A binder to this site on a Deinococcus HigB family toxin, from a type II toxin-antitoxin system, faces a mixed surface: acidic and basic side chains lie among aromatic rings, prolines and exposed backbone. Polar groups that give up water on binding need new partners, while nonpolar patches need a close fit.

Target sequence: MGMNVISKRPLQAFWEKHADAREPLEAWYKTIRSRDLVSFEDLRTTFPYVDHVGPDYLIFNIKGNRYRLITRVKYVAKTLWIKDVLTHDEYSAWTPGD

Starting nanobody: QVQLQESGGGLVQPGGSLRLSCSASGSSIEIYSAGWYRQALGKQRELVANIASQGNTYYIDSVKGRFTISRDNAKNMVYLQMNSLKPEDTAVYFCNANIVDPGEPDLSRIYWGQGTQVTVSS

This is the structural model for those sequences.
């Protein structure tokens, strides 16, 4: 049983503006939902460039270095929330909020 | 075998400053990401700040503007500059790091230091 991912809408909104992000984001979505994530170290075996910021942010590279997918995770709930998708330049100014 | 060692703790008056250092030692290691945690007497260990592999930083609200996390990758060092210290900052401070062997860069392990005491008291 894989991760519960909430939701696909921010991905769709992003690839409407950045069509080349669609295939990589759909592949990411399929892959993450097929995995039981138990730790950051376990996640890196599948996504070696994933980053961890603050208590629960996971940052994924999408289409190489072009895009960053911002998520929050709760491992005990097997849940991952999609917060935003940013271009590389937008991410360089991003800081954790909420 | 990888070891993390904190230093720079001590006794300081309110309003003072301390700089904590965390040294990662071992063969064939790189710091992927790192963080500082603290544990006050009788409380759970809490995250204070972390620095991600790409350099983005995070701070809990109670230390924003007062503390700065940084690192020196060439020296395998992580730092926490603590300014405007308050009695509430009194705790044992621990560093942790996800450490990568460059020969196996897809794998990492998390390591913890043994802690350094910071006491803010008049």
């Amino acid at each position: 049983m894989g991760m519960n991912v909430i939701s696909k809408r921010p991905l769709q909104a992003f690839w409407e503006k950045h069509a080349d992000a669609r295939e990589p984001l759909e592949a990411w979505y399929k892959t993450i939902r097929s995995r039981d994530l138990v730790s950051f170290e376990d996640l890196r075996t599948t996504f070696p460039y994933v980053d961890h910021v603050g208590p629960d942010y996971l940052i994924f590279n999408i289409k190489g270095n072009r895009y960053r997918l911002i998520t929050r995770v709760k491992y005990v709930a097997k849940t991952l929330w999609i917060k935003d998708v940013l271009t590389h330049d937008e991410y360089s100014a991003w800081t954790p909020g909420d | 075998q990888v070891q993390l060692q904190e230093s720079g703790g001590g006794l300081v008056q309110p309003g003072g400053s301390l700089r904590l250092s965390c040294s990662a030692s071992g063969s064939s290691i790189e710091i992927y990401s790192a963080g500082w945690y603290r544990q006050a007497l009788g409380k759970q260990r809490e995250l204070v700040a972390n620095i991600a592999s790409q350099g983005n930083t995070y701070y809990i609200d109670s230390v924003k503007g007062r503390f700065t996390i940084s690192r020196d990758n060439a020296k395998n060092m992580v730092y926490l500059q603590m300014n405007s210290l308050k009695p509430e900052d009194t705790a044992v401070y621990f560093c942790n790091a996800n450490i990568v062997d460059p020969g196996e860069p897809d794998l990492s392990r998390i390591y913890w230091g043994q802690g350094t005491q910071v006491t803010v008291s008049s």

All structures and binding effects here are computed, not measured. Numbering is sequential along each chain, without an antibody scheme. Mutations are always in the binder, and each candidate is built on and compared with the reference, the best design so far.

Here Asp106Gly/Leu107Arg raises predicted binding. In CDR3, Gly106 gives up the aspartate's packing against target Pro48, while Arg107 rests on target Thr45, which leucine only grazed. Added flexibility or a more positive loop may help. This candidate becomes the reference.

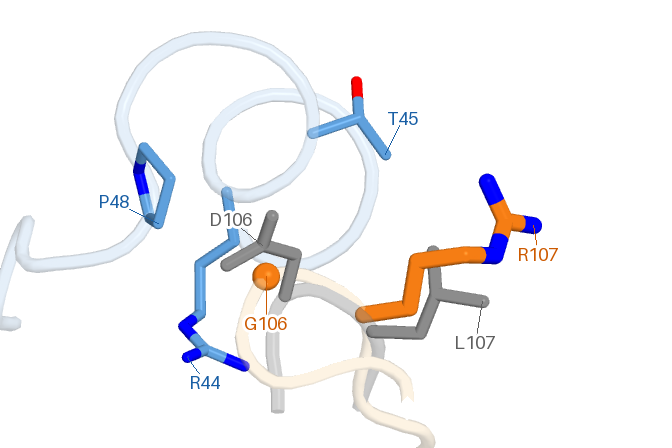
Asp106Gly/Leu107Arg, with old side chains gray, new ones orange, and target Arg44, Thr45 and Pro48 blue. The close-ups each come from a single predicted structure, whose polar contacts are dashed; only those that persist from model to model count as bonds in the text.

Applied to the reference, Ala52Ser/Gln54Ile/Asn98Ser disfavors modelled binding. In CDR2, Ile54 trades a backbone hydrogen bond to target Asp51 for contact with target Tyr91. Binder Ser52 meets target Val53 and binder Ser98 bonds to target Arg44, but CDR1's Tyr32 loses its packing on target Phe40 and Arg44, possibly outweighing those gains.

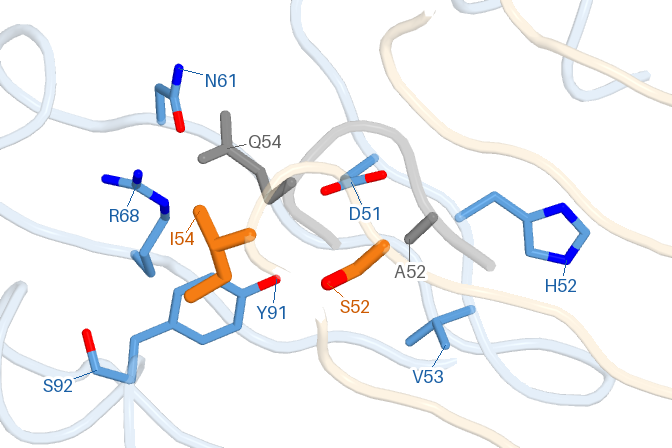
Gln54Ile and Ala52Ser near target Asp51, Val53 and Tyr91.

Predicted binding with Arg107Ser/Ser108Ala worsens sharply. The replaced CDR3 side chains lay against target Thr45 and hydrogen-bonded to target Arg44, respectively. Alanine has no hydroxyl for that bond, though without a reliable pose the cause stays uncertain.

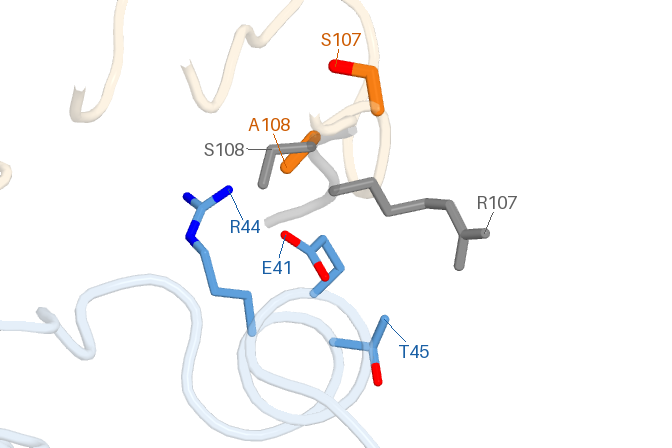
Arg107Ser/Ser108Ala overlaid on the reference pose, near target Arg44 and Thr45.

Here Asn50Tyr/Ser53Gly/Arg109Ile greatly lowers computed binding. Binder Asn50 bonded to the backbone of target His52 and Gly54, and binder Ser53 to target Asp51. The candidate cannot be placed with confidence; tyrosine may be too bulky beside this strand.

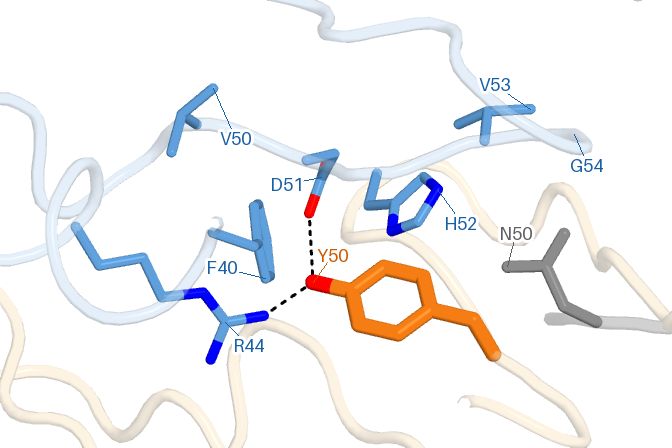
Asn50Tyr beside target His52, Val53 and Gly54.

Applied to the reference, Asn56Phe/Arg107Thr/Ser108Ala strongly disfavors predicted binding. CDR2's Phe56 contacts target Val53 and Trp94 through Pro96, but hydrogen bonds to target Tyr91 and Arg44 disappear. The pose shifts, and binder Tyr32 leaves target Phe40 and Arg44.

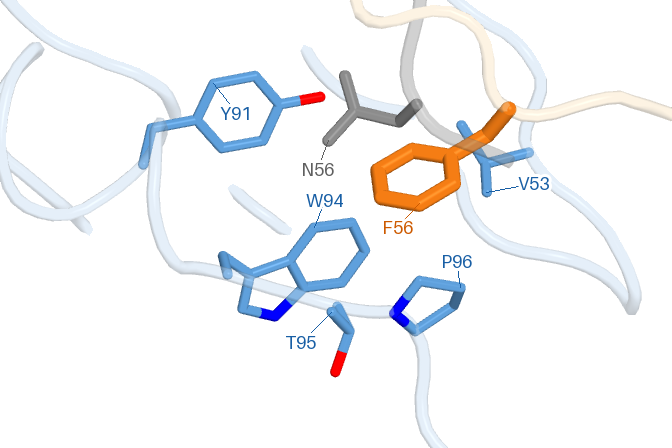
Asn56Phe among target Val53, Tyr91, Trp94 and Pro96.

Modelled binding with Tyr32Asn/Asn56Gly/Ser108Ala worsens greatly. The ring covering target Phe40 and Arg44 goes, along with two other hydrogen-bonding side chains. The nanobody docks differently, its Asn32 and Ala108 now meeting target Asn65.

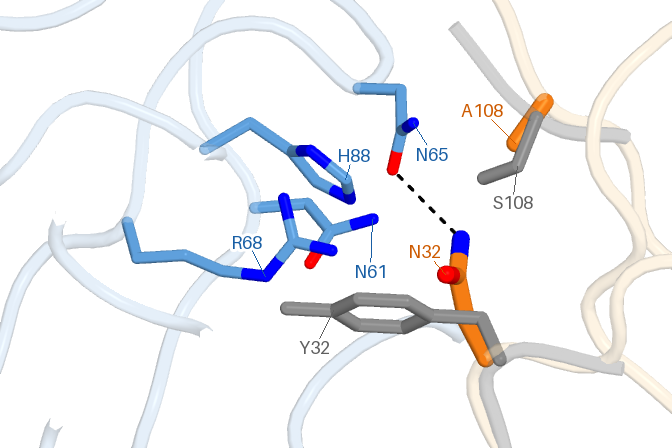
Tyr32Asn and Ser108Ala near target Asn65, with the old binder overlaid on the new pose.

Here Ser33His/Asn56Lys/Ile110Asp greatly raises predicted binding. Where binder Asn56 engaged target Tyr91, lysine bonds to the backbone of target Tyr91, Ser92 and Trp94 and lies along both aromatic residues. Its long chain and ammonium tip plausibly suit the carbonyls at this helix end. CDR1's His33 swaps a hydrogen bond to target His52 for packing against it and target Phe40. Binder Asp110 bonds through backbone to target Glu41 but brings like charges together, so not every mutation necessarily helps. All three carry forward.

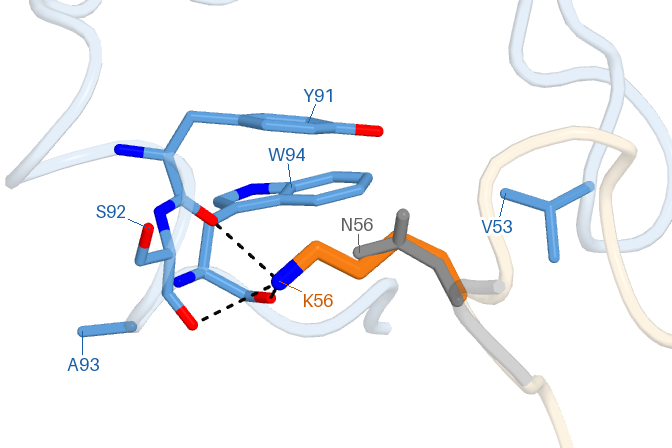
Asn56Lys beside target Tyr91, Ser92 and Trp94.

Applied to this reference, His33Leu/Ala52Gln strongly disfavors computed binding. No dependable pose emerges. Leucine removes the ring against target Phe40 and His52, and glutamine may crowd target Val53 where alanine fitted.

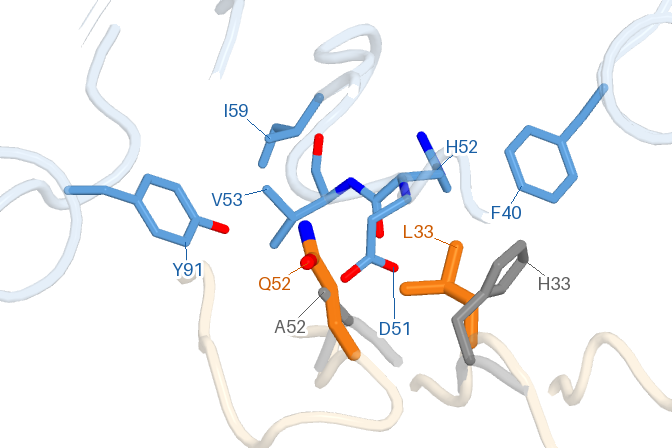
His33Leu/Ala52Gln overlaid on the reference pose, near target Phe40, His52 and Val53.

Expected binding with Tyr32Ile/Tyr58Asn/Ser108Arg worsens sharply. The binder loses aromatic rings facing target Phe40 on one side and target Pro55 and Pro96 on the other. Its Arg108 might also repel target Arg44, but the placement is unresolved.

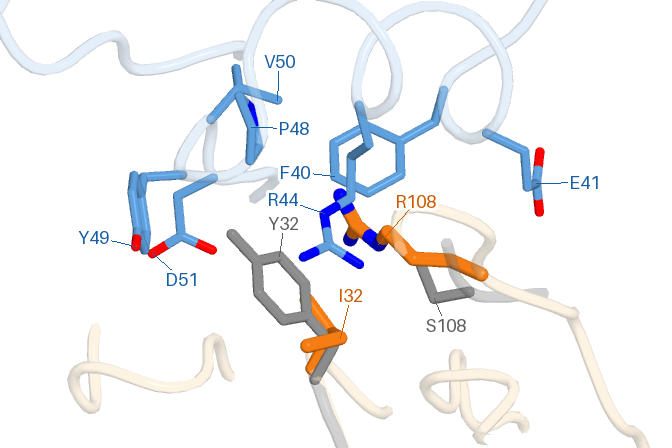
Tyr32Ile and Ser108Arg overlaid on the reference pose, near target Phe40 and Arg44.

Here Tyr32Phe/His33Ser/Gln54Ile greatly lowers modelled binding. Binder Phe32 still covers target Phe40 and Arg44 but loses the backbone bonds to target Pro48, Tyr49 and Val50, suggesting that the hydroxyl matters. However, binder Ile54 also loses the bond to target Arg68, and binder Ser33 the contact with target Phe40.

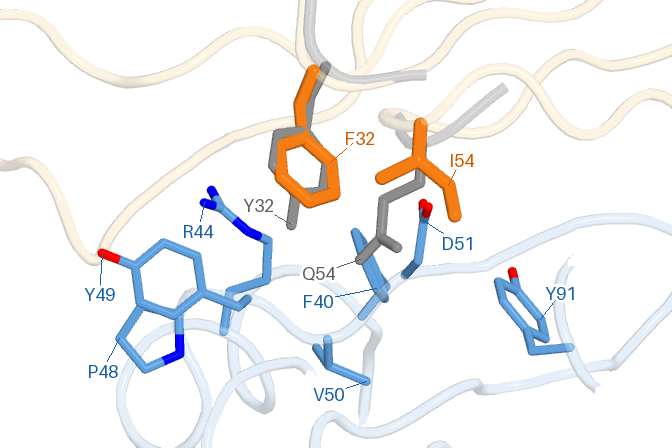
Tyr32Phe and Gln54Ile with target Phe40, Arg44, Val50 and Tyr91.

Applied to the reference, Ala52Ser/Tyr58Trp/Glu104Val favors predicted binding. In CDR2, Ser52 stays against target Val53 and adds a hydrogen bond to target Asp51. Binder Trp58 keeps tyrosine's packing on target Gly54, Pro55 and Pro96 and bonds to the backbone of target Gly97. Adding bonds while preserving this packing may explain the gain; binder Val104, like the glutamate before it, makes no lasting contact. This becomes the reference.

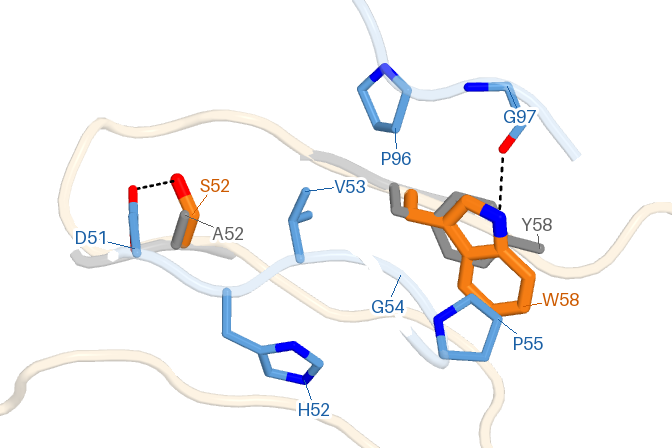
Tyr58Trp and Ala52Ser with target Asp51, Pro55, Pro96 and Gly97.

Computed binding with Asn50Asp/Gln54Glu/Asp110Pro worsens greatly. Binder Glu54 forms a salt bridge with target Arg68 but sits close to target Asp51, while binder Asp50 keeps the bond to target Gly54. Repulsion and the cost of burying charge may outweigh the bridge. Binder His33 also leaves target Phe40.

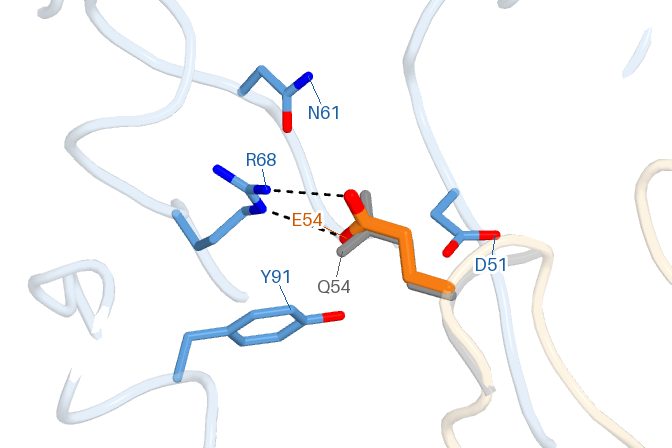
Gln54Glu near target Asp51 and Arg68.

Here Asn50Trp/Ser53Glu/Ser108Gly sharply lowers predicted binding. Bonds from these positions to target Gly54, Asp51 and Arg44 vanish. In a different pose, binder Trp50 and Glu53 reach target Trp94 and Ser92, perhaps because the larger side chains cannot fit the original arrangement.

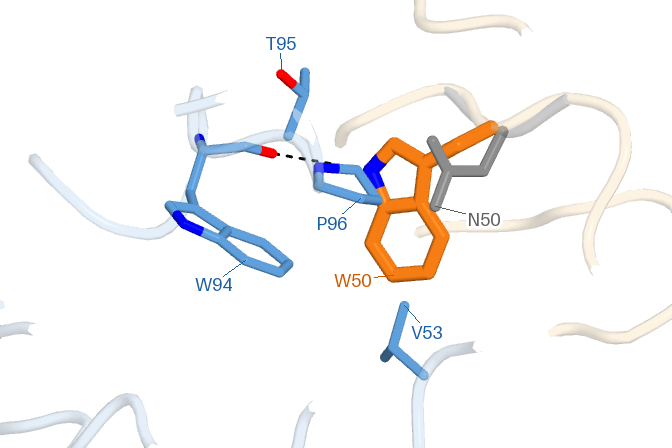
Asn50Trp near target Val53, Trp94 and Pro96, with the old binder overlaid on the new pose.

Applied to the reference, His33Ser/Lys56Tyr/Trp58Tyr strongly disfavors modelled binding. Two mutations restore starting residues, while binder Tyr56 forfeits lysine's backbone bonds and merely brushes target Asp51. The pose shifts, separating binder Tyr32 from target Arg44.

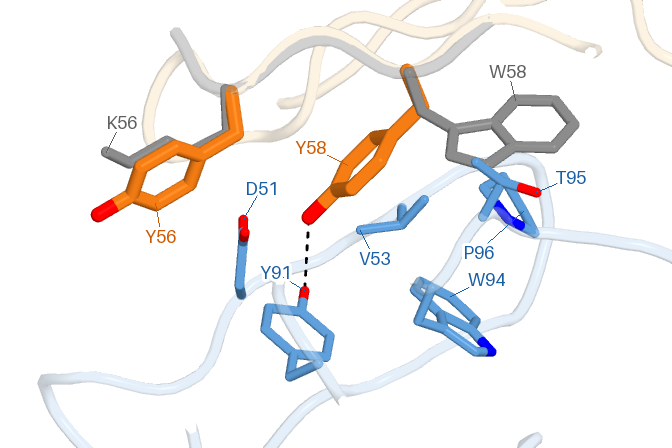
Trp58Tyr and Lys56Tyr near target Asp51, Tyr91 and Trp94, with the old binder overlaid on the new pose.

Predicted binding with Asn50Lys/Thr57Asp/Gly106Ala worsens steeply. Of the replaced residues, only Asn50 had substantial contacts, with target Val53 and Gly54. That makes lysine the likeliest cause, although there is no trustworthy pose to check.

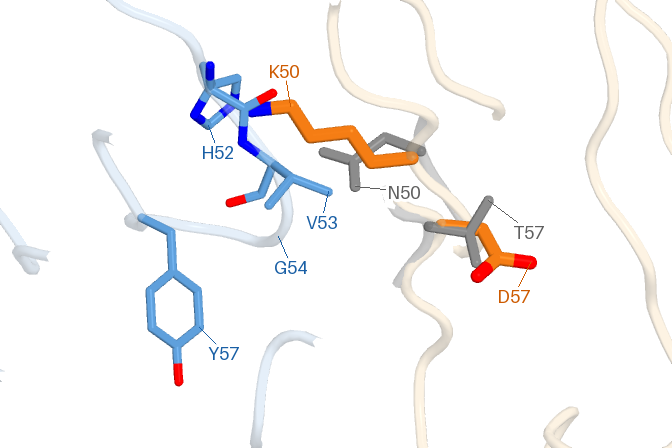
Asn50Lys and Thr57Asp overlaid on the reference pose, near target Val53 and Gly54.

Here Gln54Arg/Asn98Arg/Arg107Ser greatly lowers expected binding. Binder Arg98 gains a salt bridge with target Glu41, but binder Arg54 puts positive charge beside target Arg68, formerly a hydrogen-bond partner. Binder Tyr32 and Ser108 also lose bonds to target Tyr49 and Arg44, which may add to the cost.

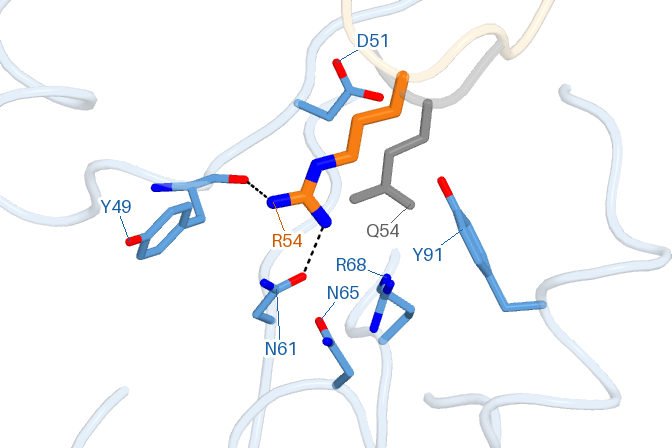
Gln54Arg among target Tyr49, Asp51, Asn61 and Arg68.

Applied to the reference, Asn50Arg/Ser53Thr/Gly106Tyr strongly disfavors computed binding. All three residues grow, including those bonding to target Gly54 and Asp51. Crowding is plausible, but the complex is too uncertain to show it.

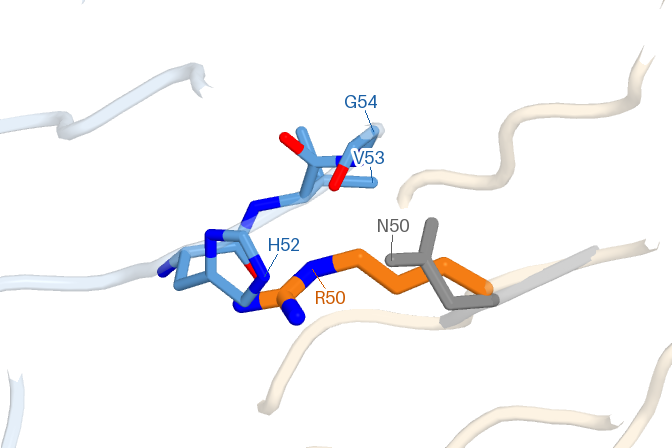
Asn50Arg overlaid on the reference pose, beside target His52, Val53 and Gly54.

Modelled binding with Tyr32His/Asn50Gly/Ser53Phe worsens greatly. Binder His32 keeps contact with target Phe40 and Val50 but no longer engages target Arg44 or Tyr49. Binder Gly50 loses the bond to target Gly54, and binder Phe53 keeps only its backbone bond to target Asp51.

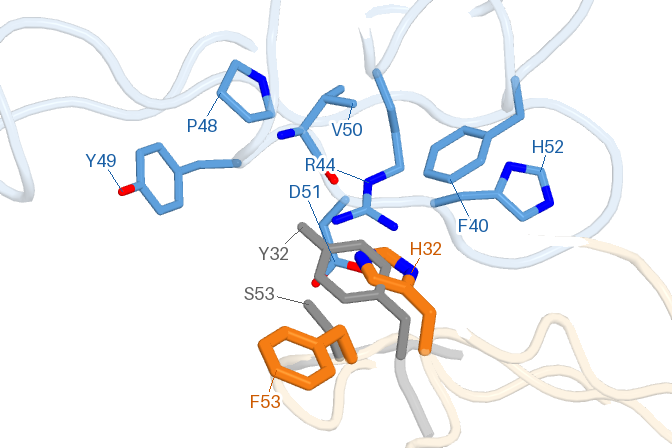
Tyr32His and Ser53Phe with target Phe40, Arg44, Val50 and Asp51.

The best design overall carries Ser33His/Ala52Ser/Asn56Lys/Tyr58Trp/Glu104Val/Asp106Gly/Leu107Arg/Ile110Asp. It has a confidently modelled interface and is predicted to bind far better than the start.

Final sequence: QVQLQESGGGLVQPGGSLRLSCSASGSSIEIYHAGWYRQALGKQRELVANISSQGKTWYIDSVKGRFTISRDNAKNMVYLQMNSLKPEDTAVYFCNANIVDPGVPGRSRDYWGQGTQVTVSS

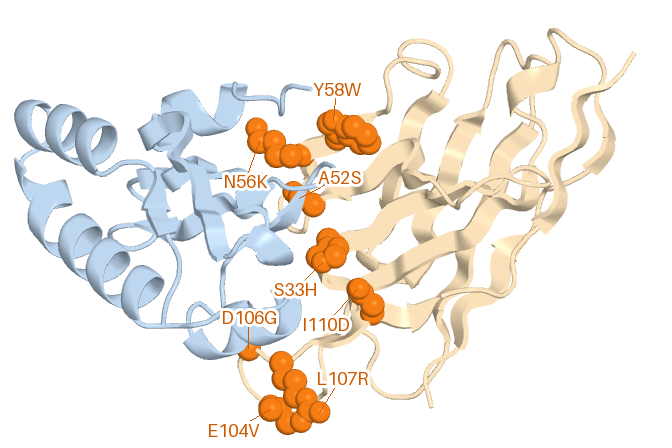
The final complex, with target pale blue, binder pale orange and mutated side chains as orange spheres.

The predictions favor a binder that combines close packing with hydrogen bonds to the target's backbone, though each positional preference is inferred from grouped mutations. In CDR1, they favor Tyr32, with its ring on target Phe40 and Arg44 and its hydroxyl available to nearby backbone, and His33 against target Phe40 and His52.

In CDR2, they favor compact polar Asn50, Ser52 and Ser53 along target Asp51 to Gly54, and neutral Gln54 between target Asp51 and Arg68. Binder Lys56 supplies a long donor for the backbone around target Tyr91 to Trp94, and binder Trp58 a broad ring for target Pro55 and Pro96. In CDR3, Ser108 offers a small hydrogen-bond partner to target Arg44.

The predictions weigh against bulk, charge or glycine at binder position 50, either charge or isoleucine at 54, aromatic rings at 56, and losing the hydroxyls at 32 and 108. They also caution against gaining a salt bridge while placing like charges together.